# Editing a minibinder against a Luteimonas polyketide cyclase

The target is a polyketide cyclase from Luteimonas.

Target sequence: MQLPDTIASFFAIGNGADPAGLRDCFTANAVVQDERQTHTGIAAIESWLADARAASEWRAEPFGIAGDADHPVVQVHLSGSFPGSPVTLAYRFAMVDGRIAALEIR

Starting binder: FPLFAYKYLGEEEIMKAWLDLIFELTRKRSNGEPPSPEEEEFFKYLIKNSKDPEVREVYKEGYKEFILQ

All structures and effects on binding described here are computed predictions, not laboratory measurements.

## Contacts along the second and fourth helices

What happens if we change the binder's valine 58 to arginine and phenylalanine 66 to leucine? Val58 rests against the target's Asn29 and Thr40, and Phe66 against its Val96. The result is a poorer predicted binder than the starting design, our first template. It has no reliable pose, so neither edit can be singled out.

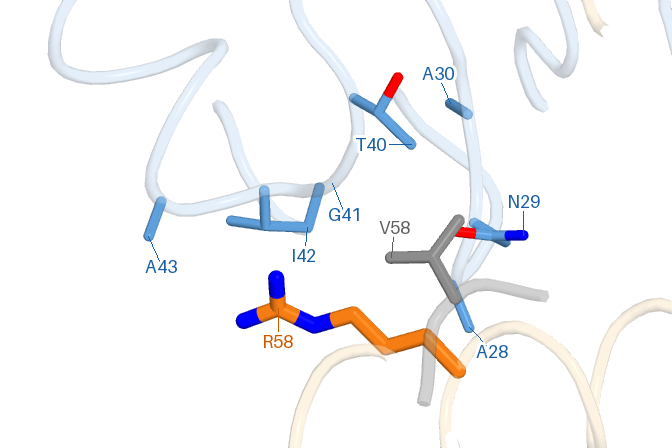
Valine 58 to arginine near the target's Asn29 and Thr40, with the old side chain gray, the new one orange and target residues blue. Throughout, dashed lines are the polar contacts of just the one model drawn; only those that persist from model to model count as bonds in the text.

How about phenylalanine 23 to tyrosine with glutamate 61 to tyrosine? Phe23 lies across the target's Arg92, Phe93, Ala94, Ala102 and Glu104, while Glu61 touches its Ala28. The modelled interface deteriorates. The placement is uncertain, though burying a hydroxyl at position 23 could be costly.

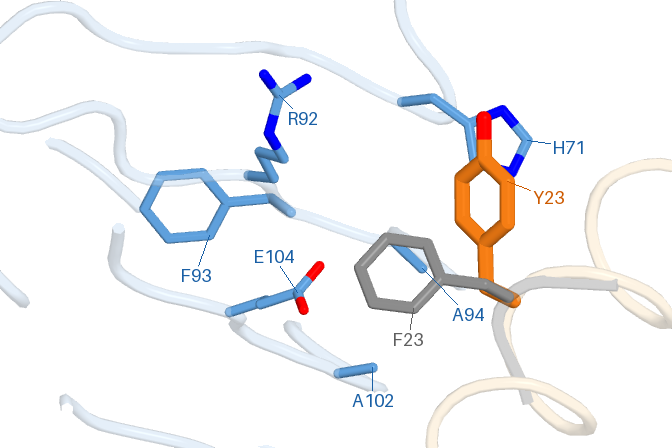
Phenylalanine 23 to tyrosine, overlaid on the template's pose near the target's Arg92, Ala94 and Glu104.

Can we change phenylalanine 23 to glutamate and threonine 26 to valine? Next to the Phe23 patch, Thr26 hydrogen-bonds to the target's His71 and touches its Ala94. This step is predicted to impair binding, again without a trustworthy pose. Glutamate would bring negative charge near the target's Glu104, and valine cannot keep the hydroxyl's bond; either might matter.

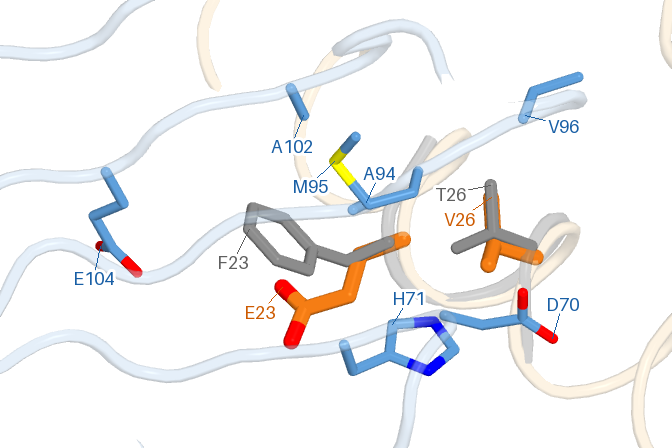
Phenylalanine 23 to glutamate and threonine 26 to valine, overlaid on the template's pose near the target's His71 and Glu104.

What does methionine 15 to alanine do? The methionine leans on the target's Thr38. The modelled interface improves greatly, and this design becomes the template. Ala15 still touches Thr38, the binder's Glu12 now reaches the target's Gln37 and Thr38, and its Trp18 hydrogen-bonds to the backbone of the target's Asn29. The smaller side chain probably lets the helix settle closer.

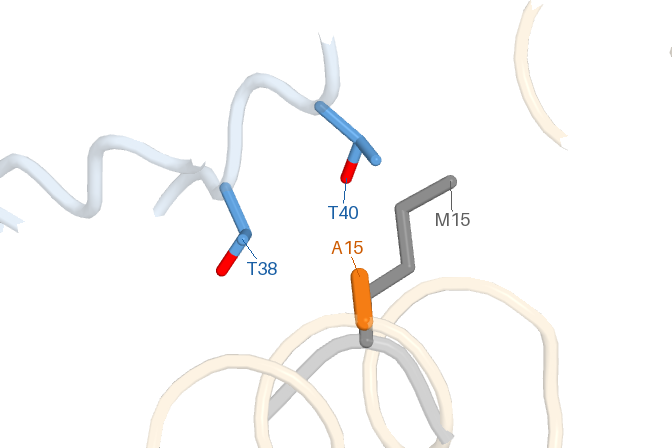
Methionine 15 to alanine beside the target's Thr38 and Thr40.

And glycine 62 to alanine? Gly62 only grazes the target's Asn29. We get a poorer predicted binder. The new methyl presses on Asn29 and the binder's Arg29 forms a salt bridge with the target's Asp97, but Trp18 loses its backbone hydrogen bond and Glu12 its packing on Thr38. Even a methyl may hold the proteins apart here.

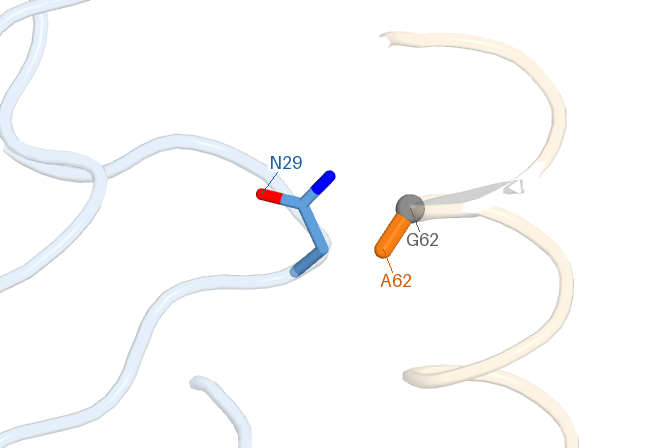
Glycine 62 to alanine next to the target's Asn29.

Does the charge reversal of arginine 27 to glutamate matter? Arg27 makes a backbone hydrogen bond with the target's His71. Predicted binding is essentially unchanged, and the template stays. Glu27 keeps the bond and also rests against His71, consistent with a contact that depends little on the side chain.

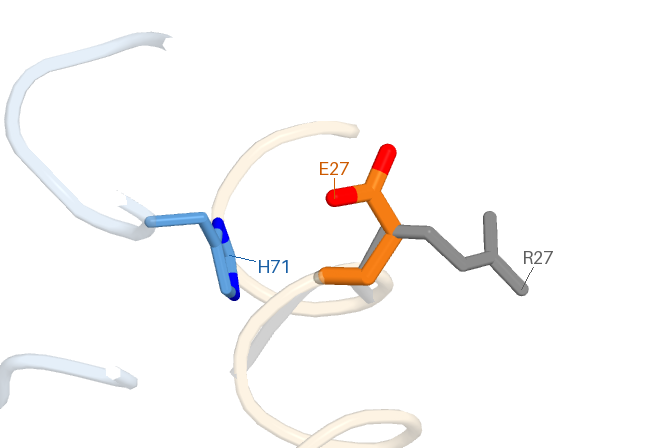
Arginine 27 to glutamate beside the target's His71.

## The strand around the target's Val31

What about leucine 19 to threonine? Leu19 spans the target's Val31, Gln33 and Glu104. The edit is predicted to impair binding. The shorter threonine no longer reaches Glu104, and the binder also loses Trp18's backbone bond and Glu12's packing on Thr38, suggesting a shift of the helix.

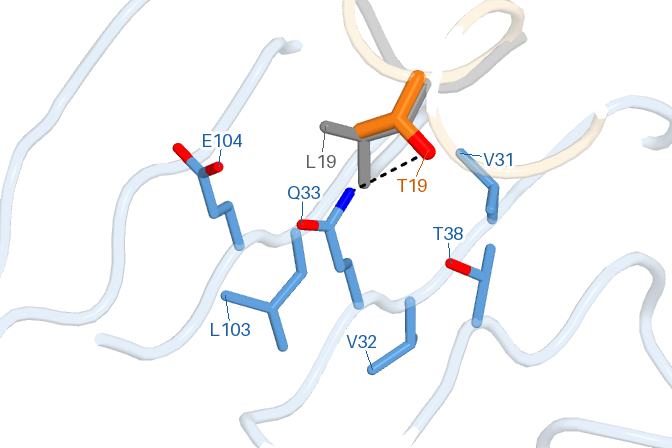
Leucine 19 to threonine near the target's Val31, Gln33 and Glu104.

How does leucine 19 to isoleucine fare on the same patch? The modelled interface deteriorates. Ile19 keeps leucine's partners and adds the target's Ala102, but the binder's Glu12 lets go of Gln37 and Thr38. Like threonine, isoleucine branches close to the backbone, which may disturb how this helix sits.

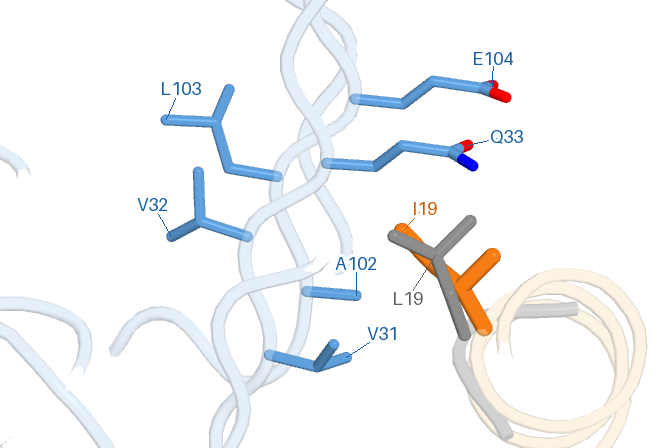
Leucine 19 to isoleucine near the target's Val31, Gln33 and Ala102.

## The rim near the target's Val96 and Asn29

What follows from changing the binder's arginine 29 to valine? The arginine just brushes the target's Val96. This is a much poorer predicted binder. Valine makes no lasting contact, and the Trp18 bond and Glu12's packing on Thr38 disappear. So faint an original contact hardly explains the drop; valine's low helix propensity might contribute.

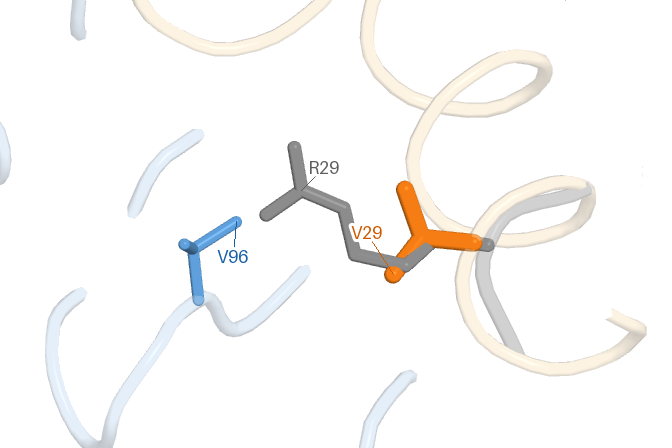
Arginine 29 to valine near the target's Val96.

What if arginine 56 to lysine accompanies glycine 62 to alanine? Arg56 has no regular target partner, and Gly62 skims the target's Asn29. The pair is predicted to impair binding. Lys56 stays clear of the target, while Ala62 again meets Asn29 and Trp18 loses its bond, much as with the alanine alone.

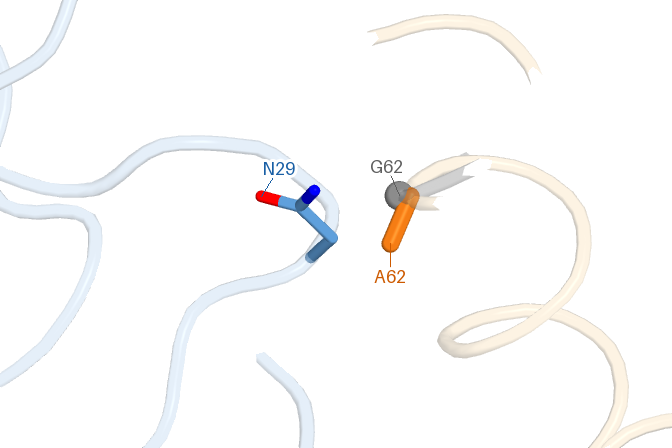
Glycine 62 to alanine, from the paired edit, beside the target's Asn29.

How does tryptophan 18 to tyrosine combine with leucine 19 to threonine? Both old residues touch the target's Val31; Trp18 also bonds to its Asn29 backbone, and Leu19 reaches its Gln33 and Glu104. The modelled interface improves, and both edits enter the template.

Tyr18 keeps its predecessor's contacts and adds a hydrogen bond to the Asn29 side chain, while Thr19 touches only Val31. The binder's Val58 and Tyr59 gain contacts with the target's Gly41 and Thr40, respectively, although Thr26 loses its bond to His71. Since threonine alone was unfavorable, tyrosine probably drives the gain, at least with Thr19 beside it.

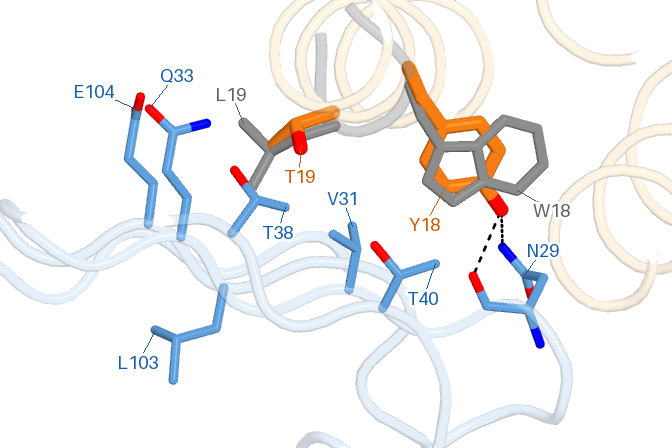
Tryptophan 18 to tyrosine and leucine 19 to threonine near the target's Asn29 and Val31.

What of tyrosine 18 to leucine with valine 58 to glutamine? Tyr18 bonds to the target's Asn29 and covers its Val31, while Val58 sits against its Asn29, Thr40 and Gly41. The modelled interface deteriorates sharply. No dependable pose emerges. Leucine cannot make tyrosine's hydrogen bonds, but the larger, polar glutamine may share the blame.

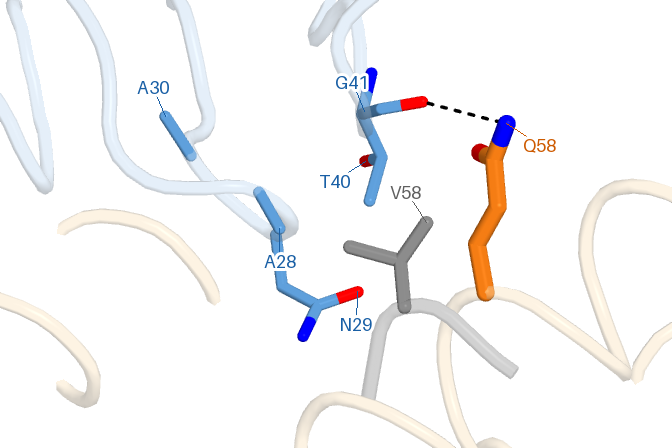
Valine 58 to glutamine near the target's Asn29, Thr40 and Gly41.

## Away from the contact surface

Do phenylalanine 1 to serine and glutamate 39 to methionine make a difference? Neither position, in the terminal loop and third helix respectively, regularly touches the target. The design is a better predicted binder and becomes the template. The new residues also stay clear, but the binder's Thr26 regains its bond to the target's His71, and Arg27 settles against that histidine. The effect seems indirect and cannot be assigned to either edit.

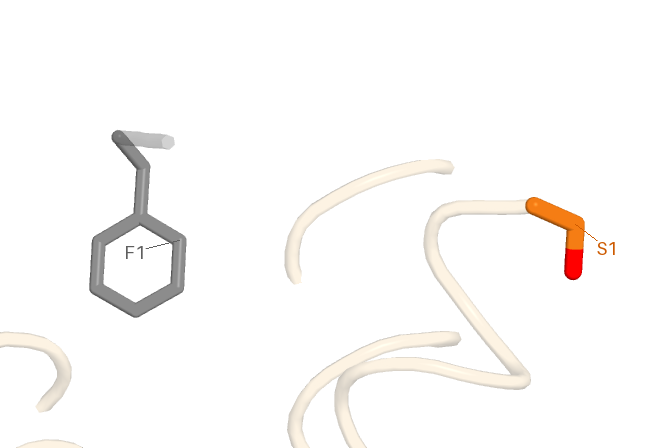
Phenylalanine 1 to serine, with the old binder overlaid on the new pose and no target residue near enough to draw.

## The patch between the target's His71 and Glu104

What comes of phenylalanine 23 to leucine with arginine 29 to tyrosine? Phe23 covers the target's Arg92 to Ala94, Ala102 and Glu104; the binder's Arg29 grazes Val96. The step is predicted to impair binding severely. Leu23 retains only Ala102, Tyr29 finds no steady partner, and Tyr18 loses its backbone bond. Leucine probably underfills the patch, though replacing Arg29 was also costly earlier.

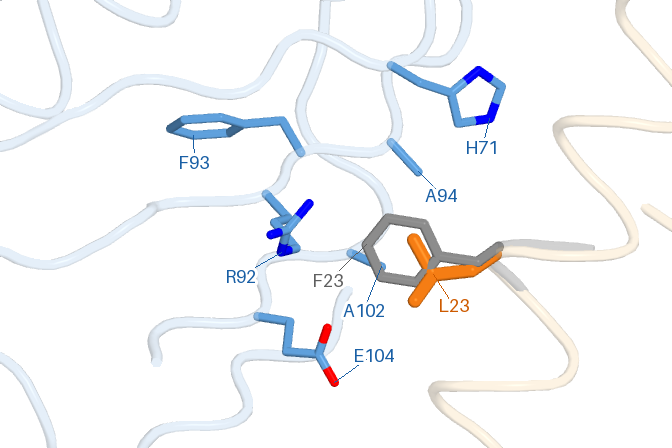
Phenylalanine 23 to leucine near the target's Arg92, Ala94 and Ala102.

What does aspartate 20 to serine change? Asp20 sits near the target's Glu104, another negative charge. The modelled interface is about as good as before, so Asp20 stays. Serine removes the pairing without making a contact of its own, suggesting that the repulsion costs little.

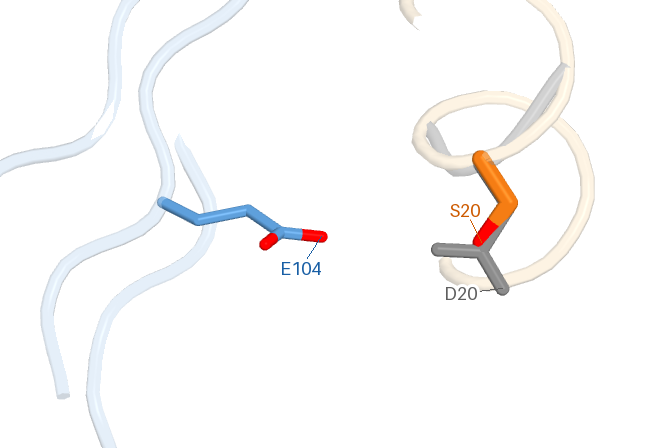
Aspartate 20 to serine near the target's Glu104.

And aspartate 20 to isoleucine with threonine 26 to phenylalanine? Asp20 neighbors the target's Glu104, while Thr26 bonds to its His71 and touches its Ala94. A far poorer predicted binder results. Ile20 makes no stable contact. Phe26 spreads onto the target's Met95, Val96 and Ala101 but cannot keep the hydrogen bond, and the binder's Ile22 loses Ala101. Position 20 tolerated serine, so the bulky ring is the likelier cause.

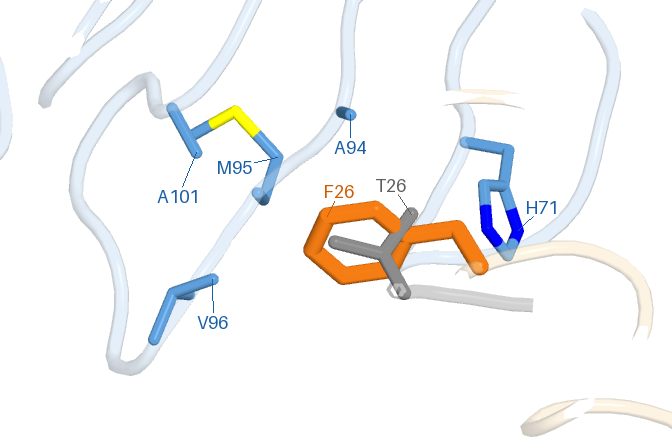
Threonine 26 to phenylalanine among the target's His71, Ala94, Val96 and Ala101.

How do phenylalanine 23 to tryptophan and threonine 26 to glutamate fare? The old residues share the target's Ala94, with Phe23 extending to Glu104 and Thr26 bonding to His71. The modelled interface deteriorates badly. Trp23 keeps the patch except for Glu104, and Glu26 still bonds to His71 but approaches the target's negative Asp70. The binder's Ile22 loses Ala101 and Ala102. Crowding and repulsion are both plausible.

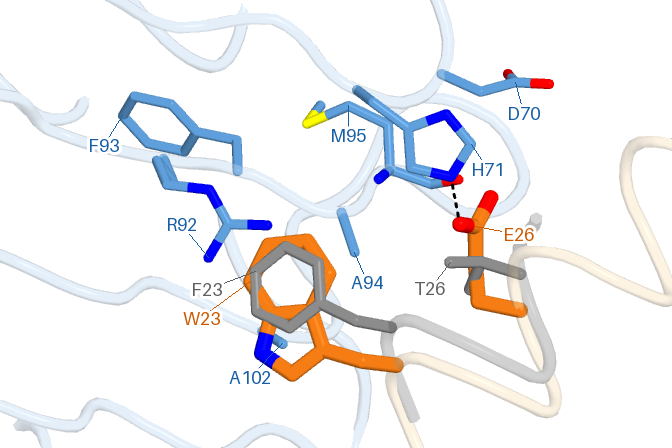
Phenylalanine 23 to tryptophan and threonine 26 to glutamate near the target's Asp70, His71 and Ala94.

What about phenylalanine 23 to asparagine alone? The ring being replaced covers the target's Arg92 to Ala94, Ala102 and Glu104. This edit is predicted to impair binding heavily. Asn23 hydrogen-bonds to Glu104 but gives up all the packing, and Thr26 loses its bond to His71. A polar contact apparently cannot substitute for that broad nonpolar surface.

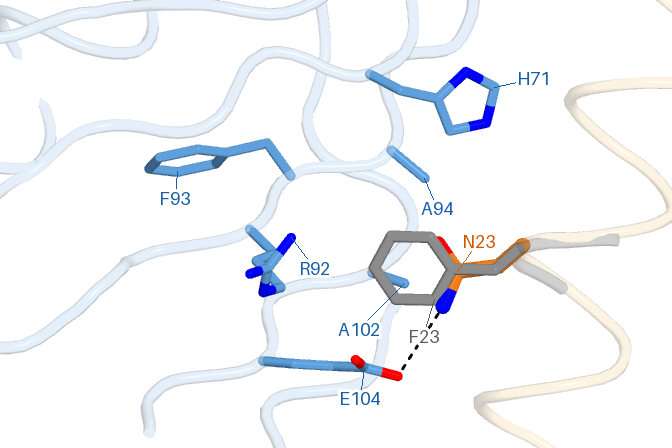
Phenylalanine 23 to asparagine near the target's Ala94, Ala102 and Glu104.

## What the target asks of a binder

The best design carries Ser1, Ala15, Tyr18, Thr19 and Met39. It is a far better predicted binder than the start, with a confidently modelled interface.

Final binder: SPLFAYKYLGEEEIAKAYTDLIFELTRKRSNGEPPSPEMEEFFKYLIKNSKDPEVREVYKEGYKEFILQ

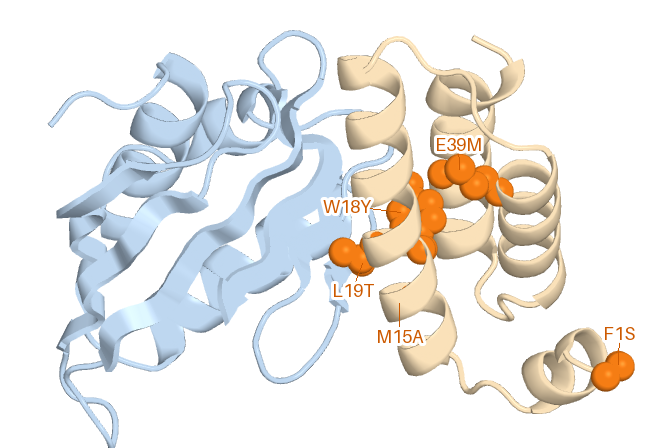
The final complex, with the target pale blue, the binder pale orange and the changed side chains as orange spheres.

The predictions favor phenylalanine at binder position 23, over the target's Ala94 and Ala102, flanked by Ile22 and a small hydrogen-bonding Thr26 facing the target's His71. Along the same helix, they favor alanine at 15, which seems to let Glu12 reach the target's Thr38, and tyrosine at 18 to bond with the target's Asn29, paired with threonine at 19. Positions 20 and 27 appear more forgiving.

They also favor keeping the binder's Gly62 and Arg29, and probably Val58, although that was only replaced alongside other edits. The things to avoid are a small polar residue at 23, branching near the backbone at 19 while tryptophan occupies 18, and extra bulk at 15, 62 and probably 26, where a local contact can come at the expense of the fit elsewhere.